# Side-chain swaps in an antibody against toxin RelE

The target is toxin RelE from Pseudomonadota: MRIIAIKNLRDFWAQHPDAKVPLEAWIDEVKHADWKDAHDIKAKYRSASPVGNKRVVFNIKGNDYRLIVAVAYRFGAVYIKFIGTHAHYDKVDAETIEME

The starting antibody Fv, with its heavy and light chains each numbered sequentially: VH: QVQLTESGPGLVAPSQSLSITCTVSGFPLTNYSVHWVRQPPGKGLEWLVVIAPDGSTYYNSALKSRLSISKDNSKSQVFLKMNSLQTDDTAMYYCARSDSMDYWGQGTTLTVSS VL: DIELTQSPATLSVTPGDSVSLSCRASQSIIEFLHWYQQKSHESPRLLIKYATELESGIPSRFSGSGSGTDFTLSINSVETEDFGMYFCQQSRGNIYTFGGGTKLEIK

Predicted complex (target, then binder):
């Protein structure tokens, strides 16, 4: 999969250094993946939560961080929509949040 | 204007300790990591250490036993200490900002000589 | 630690030539590779970040490519001000390393 808006992950781990290695591992996995549907995602990421609007929520570093992406399966692309602490995630709508 | 400036003793005897300071301006140390990098005369670049915004530190594994890094966020200063200096520690010492090292200081020369 | 091997060690060219400099990592660094230029008696200058992203203020004749273990810095039509040392550096994980450098010199 191609990852769009990956700069947002780099900006996040610049402020949250303990997120760097986990997010780098996620990036590496996604870049080598060919996801056809949400079942392919859950085969590797059992705690991933598919939600509405073609979005998936990942747990990063256990429950410390949440990553929301939109998945364009047809185009093989993943769009970063949110990266934040668990507390910050509880205040957003996963289906509608946008990155700037 | 982003700026980093190194300052240090210039000349130090073998077995002594180095203390050098990186003074930064134009950005807060609470938002940006700072690296120390050295360059022996006529040689390549060697990464030494980084201090992250939250104060986490990571060291060159070969030098870890001799290095320490700290900072004072309110003074915009990063401090490098190196113990047990040898003549092959003679180098230019730079500080640089962020993982992509987008800004560098001008460097400060350290000569380790008897 | 991740080792970076730069080749060639020296590259002698005439202004106007196009050149490619290689950086190879001992294990995958994904895209977390940065390129620097260092002129005599100067600090290093960032050219390319994250393998392909041209730094603001750097001439468009510089470009970067590659991912994983194999990376290339390309200079299209070398100018006289481009002669000097070129270093790659990786930022995967919490330990950072530089390549040994490539000297770009006038033929």
């Amino acid at each position: 999969m191609r990852i769009i808006a990956i700069k947002n992950l780099r900006d996040f781990w610049a402020q949250h250094p303990d997120a760097k290695v986990p997010l780098e591992a996620w990036i590496d996995e996604v870049k080598h993946a060919d996801w056809k549907d949400a079942h392919d995602i859950k085969a590797k990421y059992r705690s991933a939560s598919p939600v509405g609007n073609k979005r998936v929520v990942f747990n990063i570093k256990g429950n410390d961080y949440r990553l929301i992406v939109a998945v364009a399966y047809r185009f093989g692309a993943v769009y970063i929509k949110f990266i934040g602490t668990h507390a910050h995630y509880d205040k957003v709508d996963a289906e509608t949040i946008e990155m700037e | 204007q982003v700026q980093l400036t190194e300052s240090g003793p210039g000349l130090v005897a073998p077995s002594q300790s180095l203390s050098i300071t990186c003074t930064v301006s134009g950005f807060p140390l609470t938002n940006y990591s700072v690296h120390w990098v050295r360059q022996p005369p006529g040689k390549g670049l060697e990464w030494l250490v980084v201090i992250a915004p939250d104060g986490s530190t990571y060291y060159n594994s070969a030098l870890k036993s001799r290095l320490s890094i700290s900072k004072d966020n309110s003074k915009s200063q990063v401090f490098l200490k190196m113990n047990s200096l040898q003549t092959d520690d003679t180098a230019m010492y730079y500080c640089a900002r962020s993982d992509s090292m987008d800004y560098w200081g001008q460097g400060t020369t350290l000569t380790v000589s008897s | 630690d991740i080792e970076l091997t730069q080749s060639p060690a020296t590259l002698s060219v005439t202004p106007g030539d196009s050149v490619s400099l290689s950086c190879r990592a001992s294990q995958s660094i994904i895209e977390f590779l940065h390129w620097y230029q260092q002129k005599s008696h100067e600090s290093p200058r960032l050219l390319i970040k994250y393998a392909t992203e041209l730094e603001s203020g750097i001439p468009s004749r510089f470009s970067g490519s590659g991912s994983g273990t194999d990376f290339t810095l390309s200079i299209n039509s070398v100018e006289t001000e481009d002669f000097g040392m070129y270093f790659c550096q990786q930022s995967r994980g919490n330990i950072y390393t530089f390549g040994g450098g490539t000297k770009l010199e006038i033929k």

All structures here are computed, and each verdict on whether a swap strengthens, weakens or maintains binding is a prediction, not a measurement.

Trial 1. Light Arg92 to Lys, in CDR-L3, is predicted to be harmless, scoring about level with the starting design. The arginine forms a salt bridge with the target's Asp28, whereas the lysine loses that bridge and only grazes nearby Glu24. Keeping a long, positive side chain beside these acidic residues may be enough, even without the specific pairing. With nothing gained, the starting design remains the incumbent.

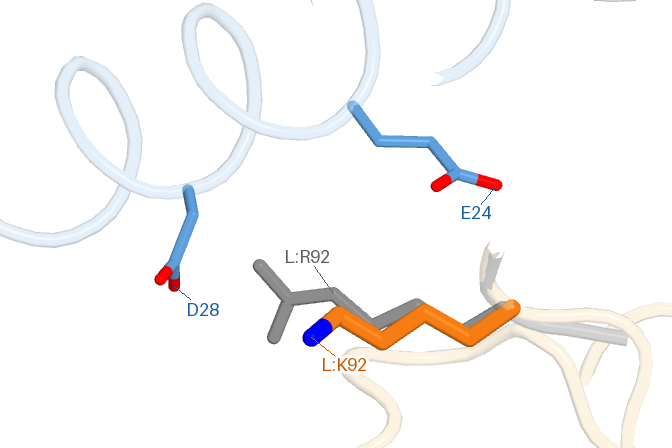
Light Arg92 to Lys beside target Glu24 and Asp28, with the old side chain in gray, the new one in orange and the target's residues in blue. Each close-up shows one of several predicted models, with close polar atoms joined by dashes; a bond that most other predictions lack is treated as absent in the text.

Trial 2. Light Ile29 to Val, in CDR-L1, is predicted to boost binding. Neither side chain makes steady contact with RelE, but two positions along, light Glu31 gains a salt bridge with the target's Arg10. Valine is a carbon smaller than isoleucine, so the loop may settle a little differently and present its glutamate better. The swap is carried forward in the new incumbent.

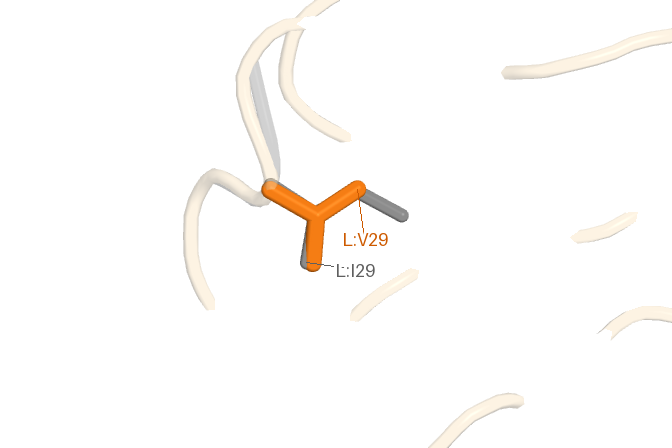
Light Ile29 to Val, with no target residue near enough to be drawn.

Trial 3. Heavy Tyr58 to Asp, in CDR-H2, is disfavored by the calculation. The tyrosine just brushes the target's Pro17, and the aspartate has no lasting contact with RelE. Elsewhere, light Phe32 picks up packing against the target's Ile6, without rescuing the variant. The ring may help shape the edge of the site, but so faint a contact does not explain the result well. Tyr58 stays.

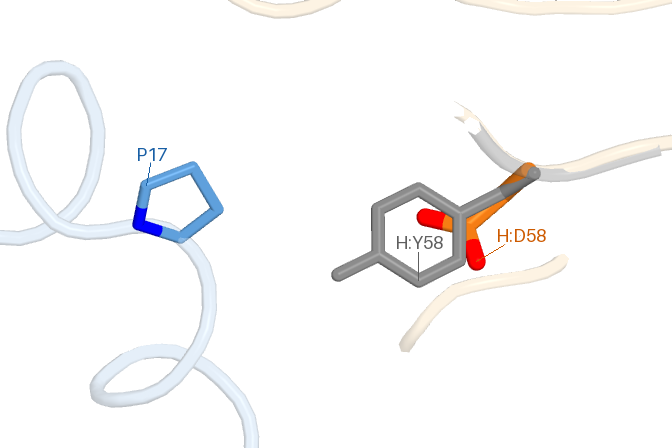
Heavy Tyr58 to Asp, shown with target Pro17.

Trial 4. Light Tyr96 to Gln, in CDR-L3, is predicted to impair binding severely. The tyrosine hydrogen-bonds to the target's Lys20, a residue also held by heavy Asp99 and by the backbone of light Ser91 and Gly93. Glutamine can form hydrogen bonds too, yet here it hardly reaches the lysine. The longer, rigid tyrosine probably places its polar tip where a flexible amide cannot, and the incumbent keeps it.

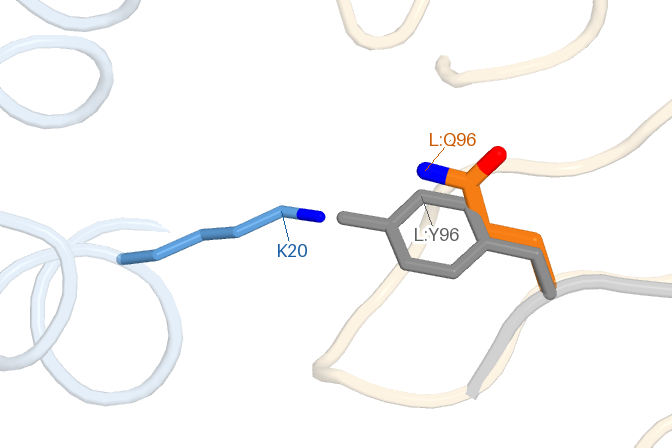
Light Tyr96 to Gln, shown with target Lys20.

Trial 5. For light Glu31 to Trp, in CDR-L1, the predicted effect is strongly negative. In the incumbent, this glutamate forms salt bridges with the target's Arg10 and Lys31. The variant yields no reliable model of the complex, so the tryptophan's contacts are unknown. A bulky, neutral ring is presumably a poor substitute for an acid lying between positive charges, and the swap is dropped.

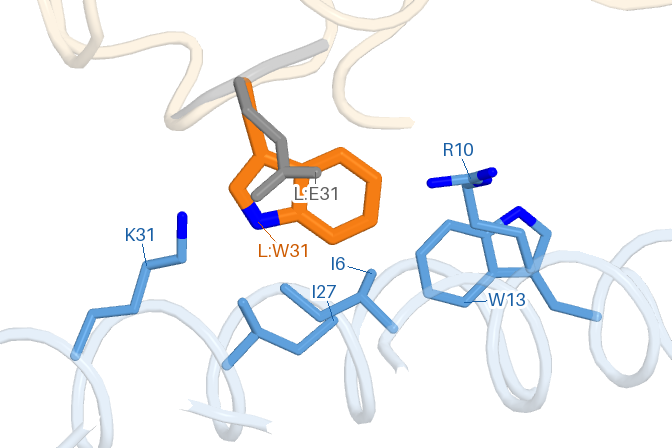
Light Glu31 to Trp, with the variant laid onto the earlier design's pose among target Ile6, Arg10, Trp13, Ile27 and Lys31.

Trial 6. Light Arg92 to Tyr is predicted to diminish binding. The tyrosine packs against the target's Glu24 in place of the salt bridge to Asp28, and other contacts shift as well. Light Ile30 trades Glu24 for Ile27, light Phe32 gains Ile6, and heavy Asp99 loses its salt bridge with Lys20. Since lysine was tolerated here, the cost may come from removing the positive charge or from the wider rearrangement. The incumbent stands.

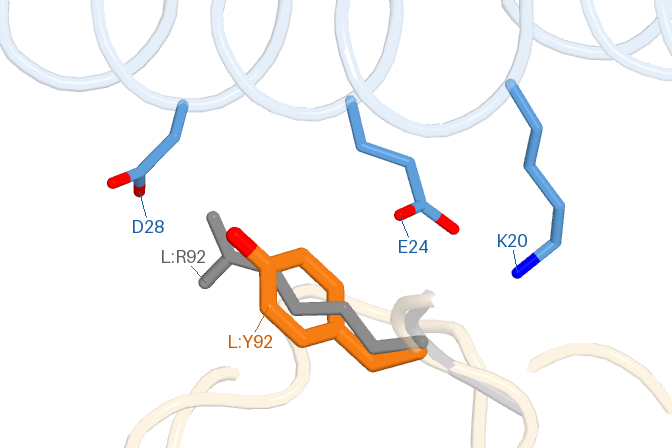
Light Arg92 to Tyr, shown with target Lys20, Glu24 and Asp28.

Trial 7. Light Glu53 to Tyr, in CDR-L2, is predicted to be very harmful. The glutamate makes a salt bridge with the target's Arg10, and with tyrosine in its place the calculation cannot position the antibody with confidence. An aromatic ring can in principle stack on an arginine, but light Tyr50 already packs against this one. Position 53 seems more useful as a source of negative charge, and Glu53 is retained.

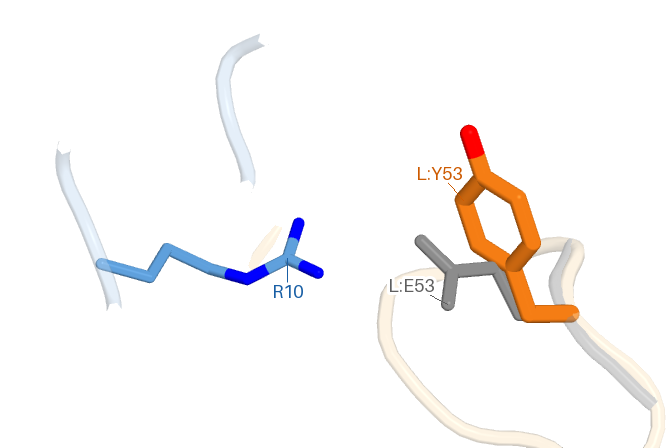
Light Glu53 to Tyr near target Arg10, with the variant superimposed on the earlier design's pose.

Trial 8. Light Asn94 to Val, in CDR-L3, is predicted to impair binding. The asparagine lightly touches the target's Lys20 and Val21, while the valine keeps only the faint contact with Val21. These contacts say little about the cause. One possibility is that a branched, nonpolar residue suits this stretch of loop less well, right beside the backbone hydrogen bonds of light Gly93. The incumbent is unchanged.

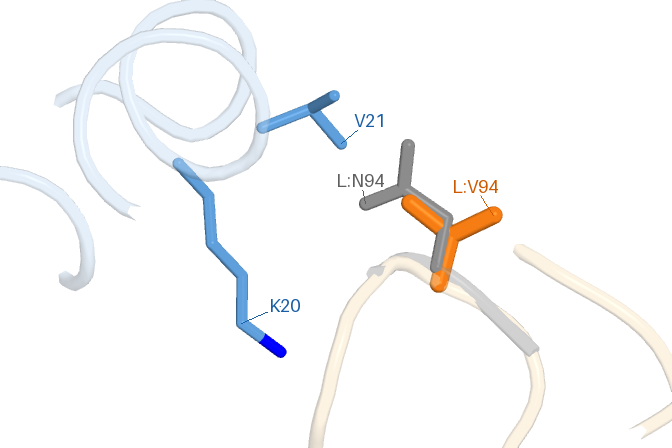
Light Asn94 to Val, shown with target Lys20 and Val21.

Trial 9. Heavy Pro53 to Val, in CDR-H2, is favored by the calculation. In the incumbent, the proline merely skims the target's Ala14 and Gln15, whereas the valine packs against Gln15 and Pro17. Its compact, branched side chain appears to fit this patch more closely, and removing the proline ring may also let the loop adjust. This variant becomes the incumbent, carrying heavy Val53 alongside light Val29.

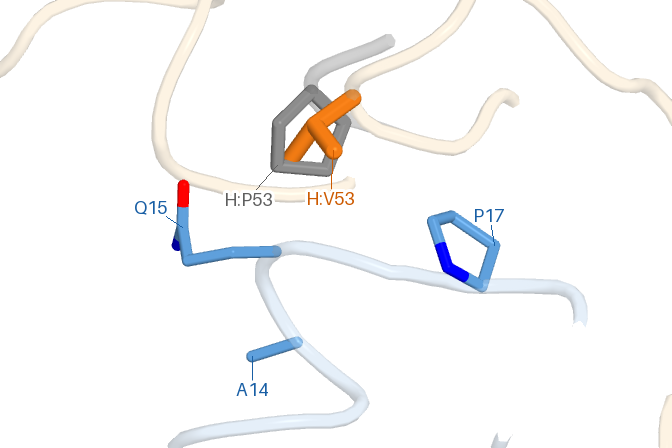
Heavy Pro53 to Val, shown with target Ala14, Gln15 and Pro17.

Trial 10. Heavy Asn31 to Asp, in CDR-H1, leaves predicted binding about the same. Both residues make a backbone hydrogen bond to Gln15, which lies in a loop of the target. A bond made through the main chain can survive a change of side chain, which likely explains why trading an amide for a similarly sized acid matters so little. The incumbent keeps Asn31.

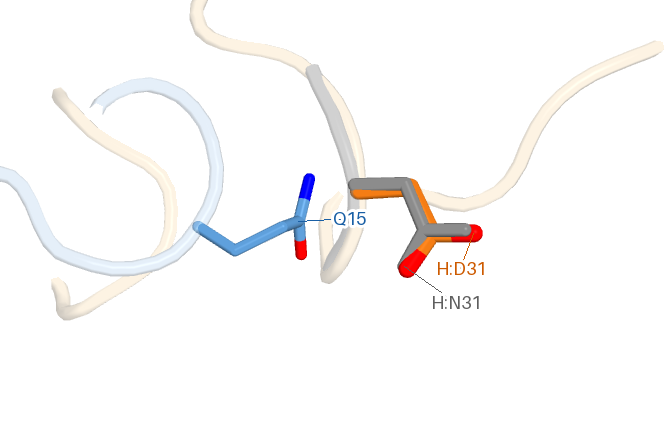
Heavy Asn31 to Asp, shown with target Gln15.

Trial 11. With heavy Thr30 to Gly, also in CDR-H1, the predicted effect is neutral. Threonine and glycine alike make only glancing contact with the target's Gln15. Removing the side chain altogether makes no clear difference, which suggests that it contributes little at this rim of the interface. The swap is not adopted.

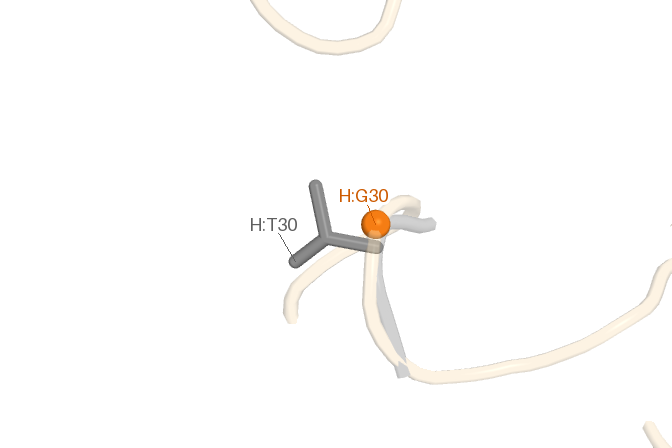
Heavy Thr30 to Gly, with no target residue close enough to appear.

Trial 12. Light Gly93 to Asp, in CDR-L3, is strongly disfavored by the calculation. The glycine makes backbone hydrogen bonds to the target's Lys20 and Glu24, and the aspartate keeps only the one to Lys20. An acid might look attractive beside a lysine, but it also brings negative charge close to Glu24. Repulsion, crowding or the loss of glycine's backbone freedom could each contribute. Gly93 stays.

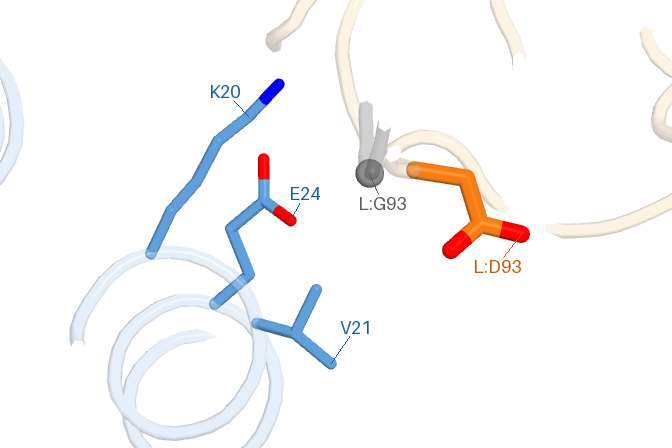
Light Gly93 to Asp, shown with target Lys20, Val21 and Glu24.

Trial 13. Heavy Val53 to Met is predicted to diminish binding sharply. The methionine packs on the target's Ala14 and Gln15, giving up the valine's contact with Pro17. Heavy Asn31 also loses its backbone hydrogen bond to Gln15, while light Ile30 gains packing on Ile27. The longer side chain may push the neighboring heavy-chain loop out of register. Taken with the proline result, this suggests that shape matters here as well as hydrophobicity, and Val53 is kept.

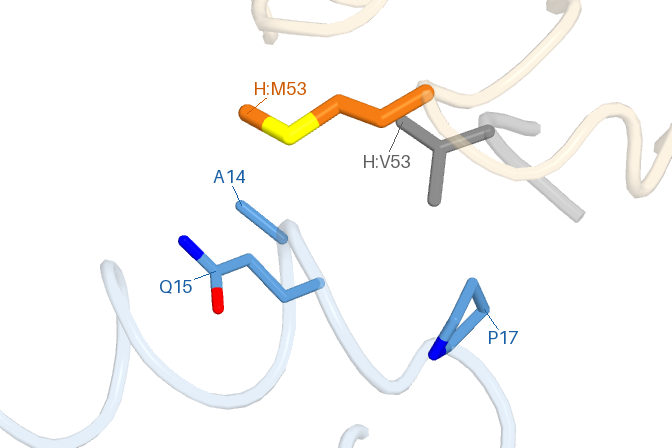
Heavy Val53 to Met, shown with target Ala14, Gln15 and Pro17.

Trial 14. Light Arg92 to Ala has a large negative predicted effect. The salt bridge to the target's Asp28 disappears, leaving a marginal contact with Glu24. Lysine shows much the same change in contacts without the penalty, so the bridge alone cannot account for it. Alanine lacks both charge and length, and tyrosine's milder loss hints that bulk makes up for some of the missing charge. The incumbent holds.

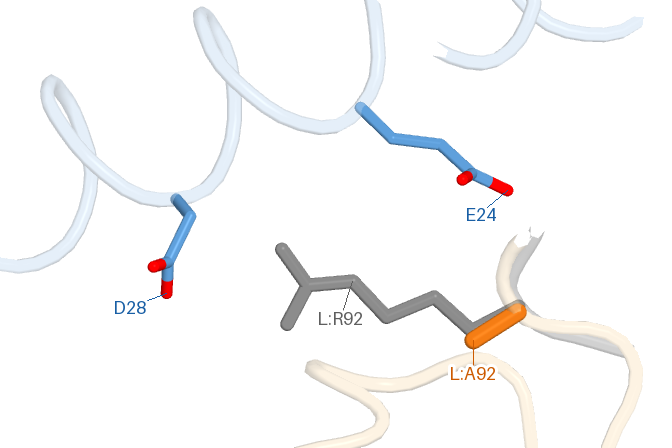
Light Arg92 to Ala, shown with target Glu24 and Asp28.

Trial 15. Light Arg92 to Pro is predicted to be highly harmful. The proline only brushes the target's Lys20 and Glu24 and offers Asp28 no partner. Like alanine, it is short and uncharged, and it may also constrain the backbone between light Ser91 and Gly93, both of which hydrogen-bond to RelE. Arg92 remains.

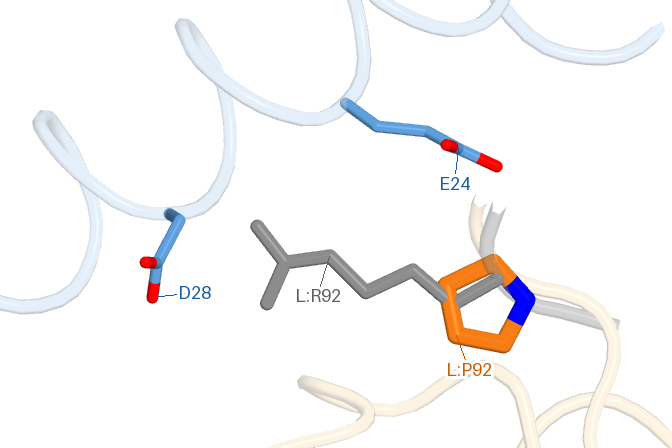
Light Arg92 to Pro, shown with target Glu24 and Asp28.

The best design overall combines light Ile29 to Val with heavy Pro53 to Val. It is predicted to bind better than the starting antibody, and its interface is modelled with confidence.

Its sequence is: VH: QVQLTESGPGLVAPSQSLSITCTVSGFPLTNYSVHWVRQPPGKGLEWLVVIAVDGSTYYNSALKSRLSISKDNSKSQVFLKMNSLQTDDTAMYYCARSDSMDYWGQGTTLTVSS VL: DIELTQSPATLSVTPGDSVSLSCRASQSVIEFLHWYQQKSHESPRLLIKYATELESGIPSRFSGSGSGTDFTLSINSVETEDFGMYFCQQSRGNIYTFGGGTKLEIK

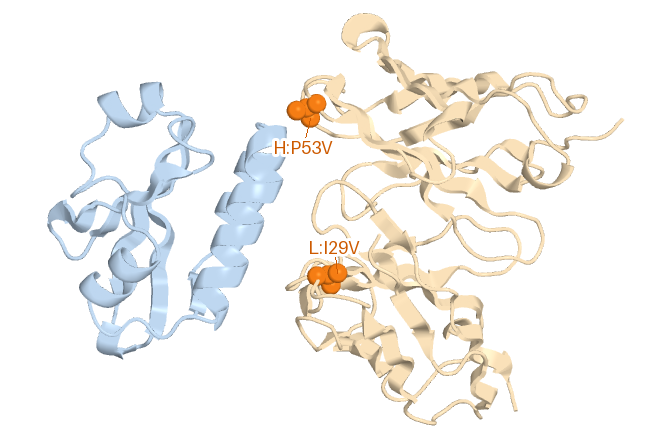
The whole final complex, with RelE in pale blue, the antibody in pale orange and the side chains that differ from the start as orange spheres.

Against this largely helical face of RelE, the predictions favor matched charges and precisely placed polar groups. They call for acids at light 31 and 53, facing the target's Arg10 and, for light 31, Lys31 as well. Light 92 does best with a long, positive side chain, arginine or lysine, near Glu24 and Asp28. The target's Lys20 is a hub, held by heavy Asp99, light Tyr96 and the backbone of light Ser91 and Gly93. Light Ile30, Phe32 and Tyr50 supply packing in the models, though none was varied.

The calculations also favor valine at heavy 53, against Gln15 and Pro17, and at light 29, where the benefit seems indirect. Heavy 30 and 31 tolerate the swaps tried, while heavy Tyr58 and light Asn94 appear worth keeping despite their faint contacts. The changes to avoid, on these predictions, are aromatic rings in place of the acids at light 31 and 53, uncharged and especially short residues at light 92, aspartate at light 93, glutamine at light 96 and methionine at heavy 53.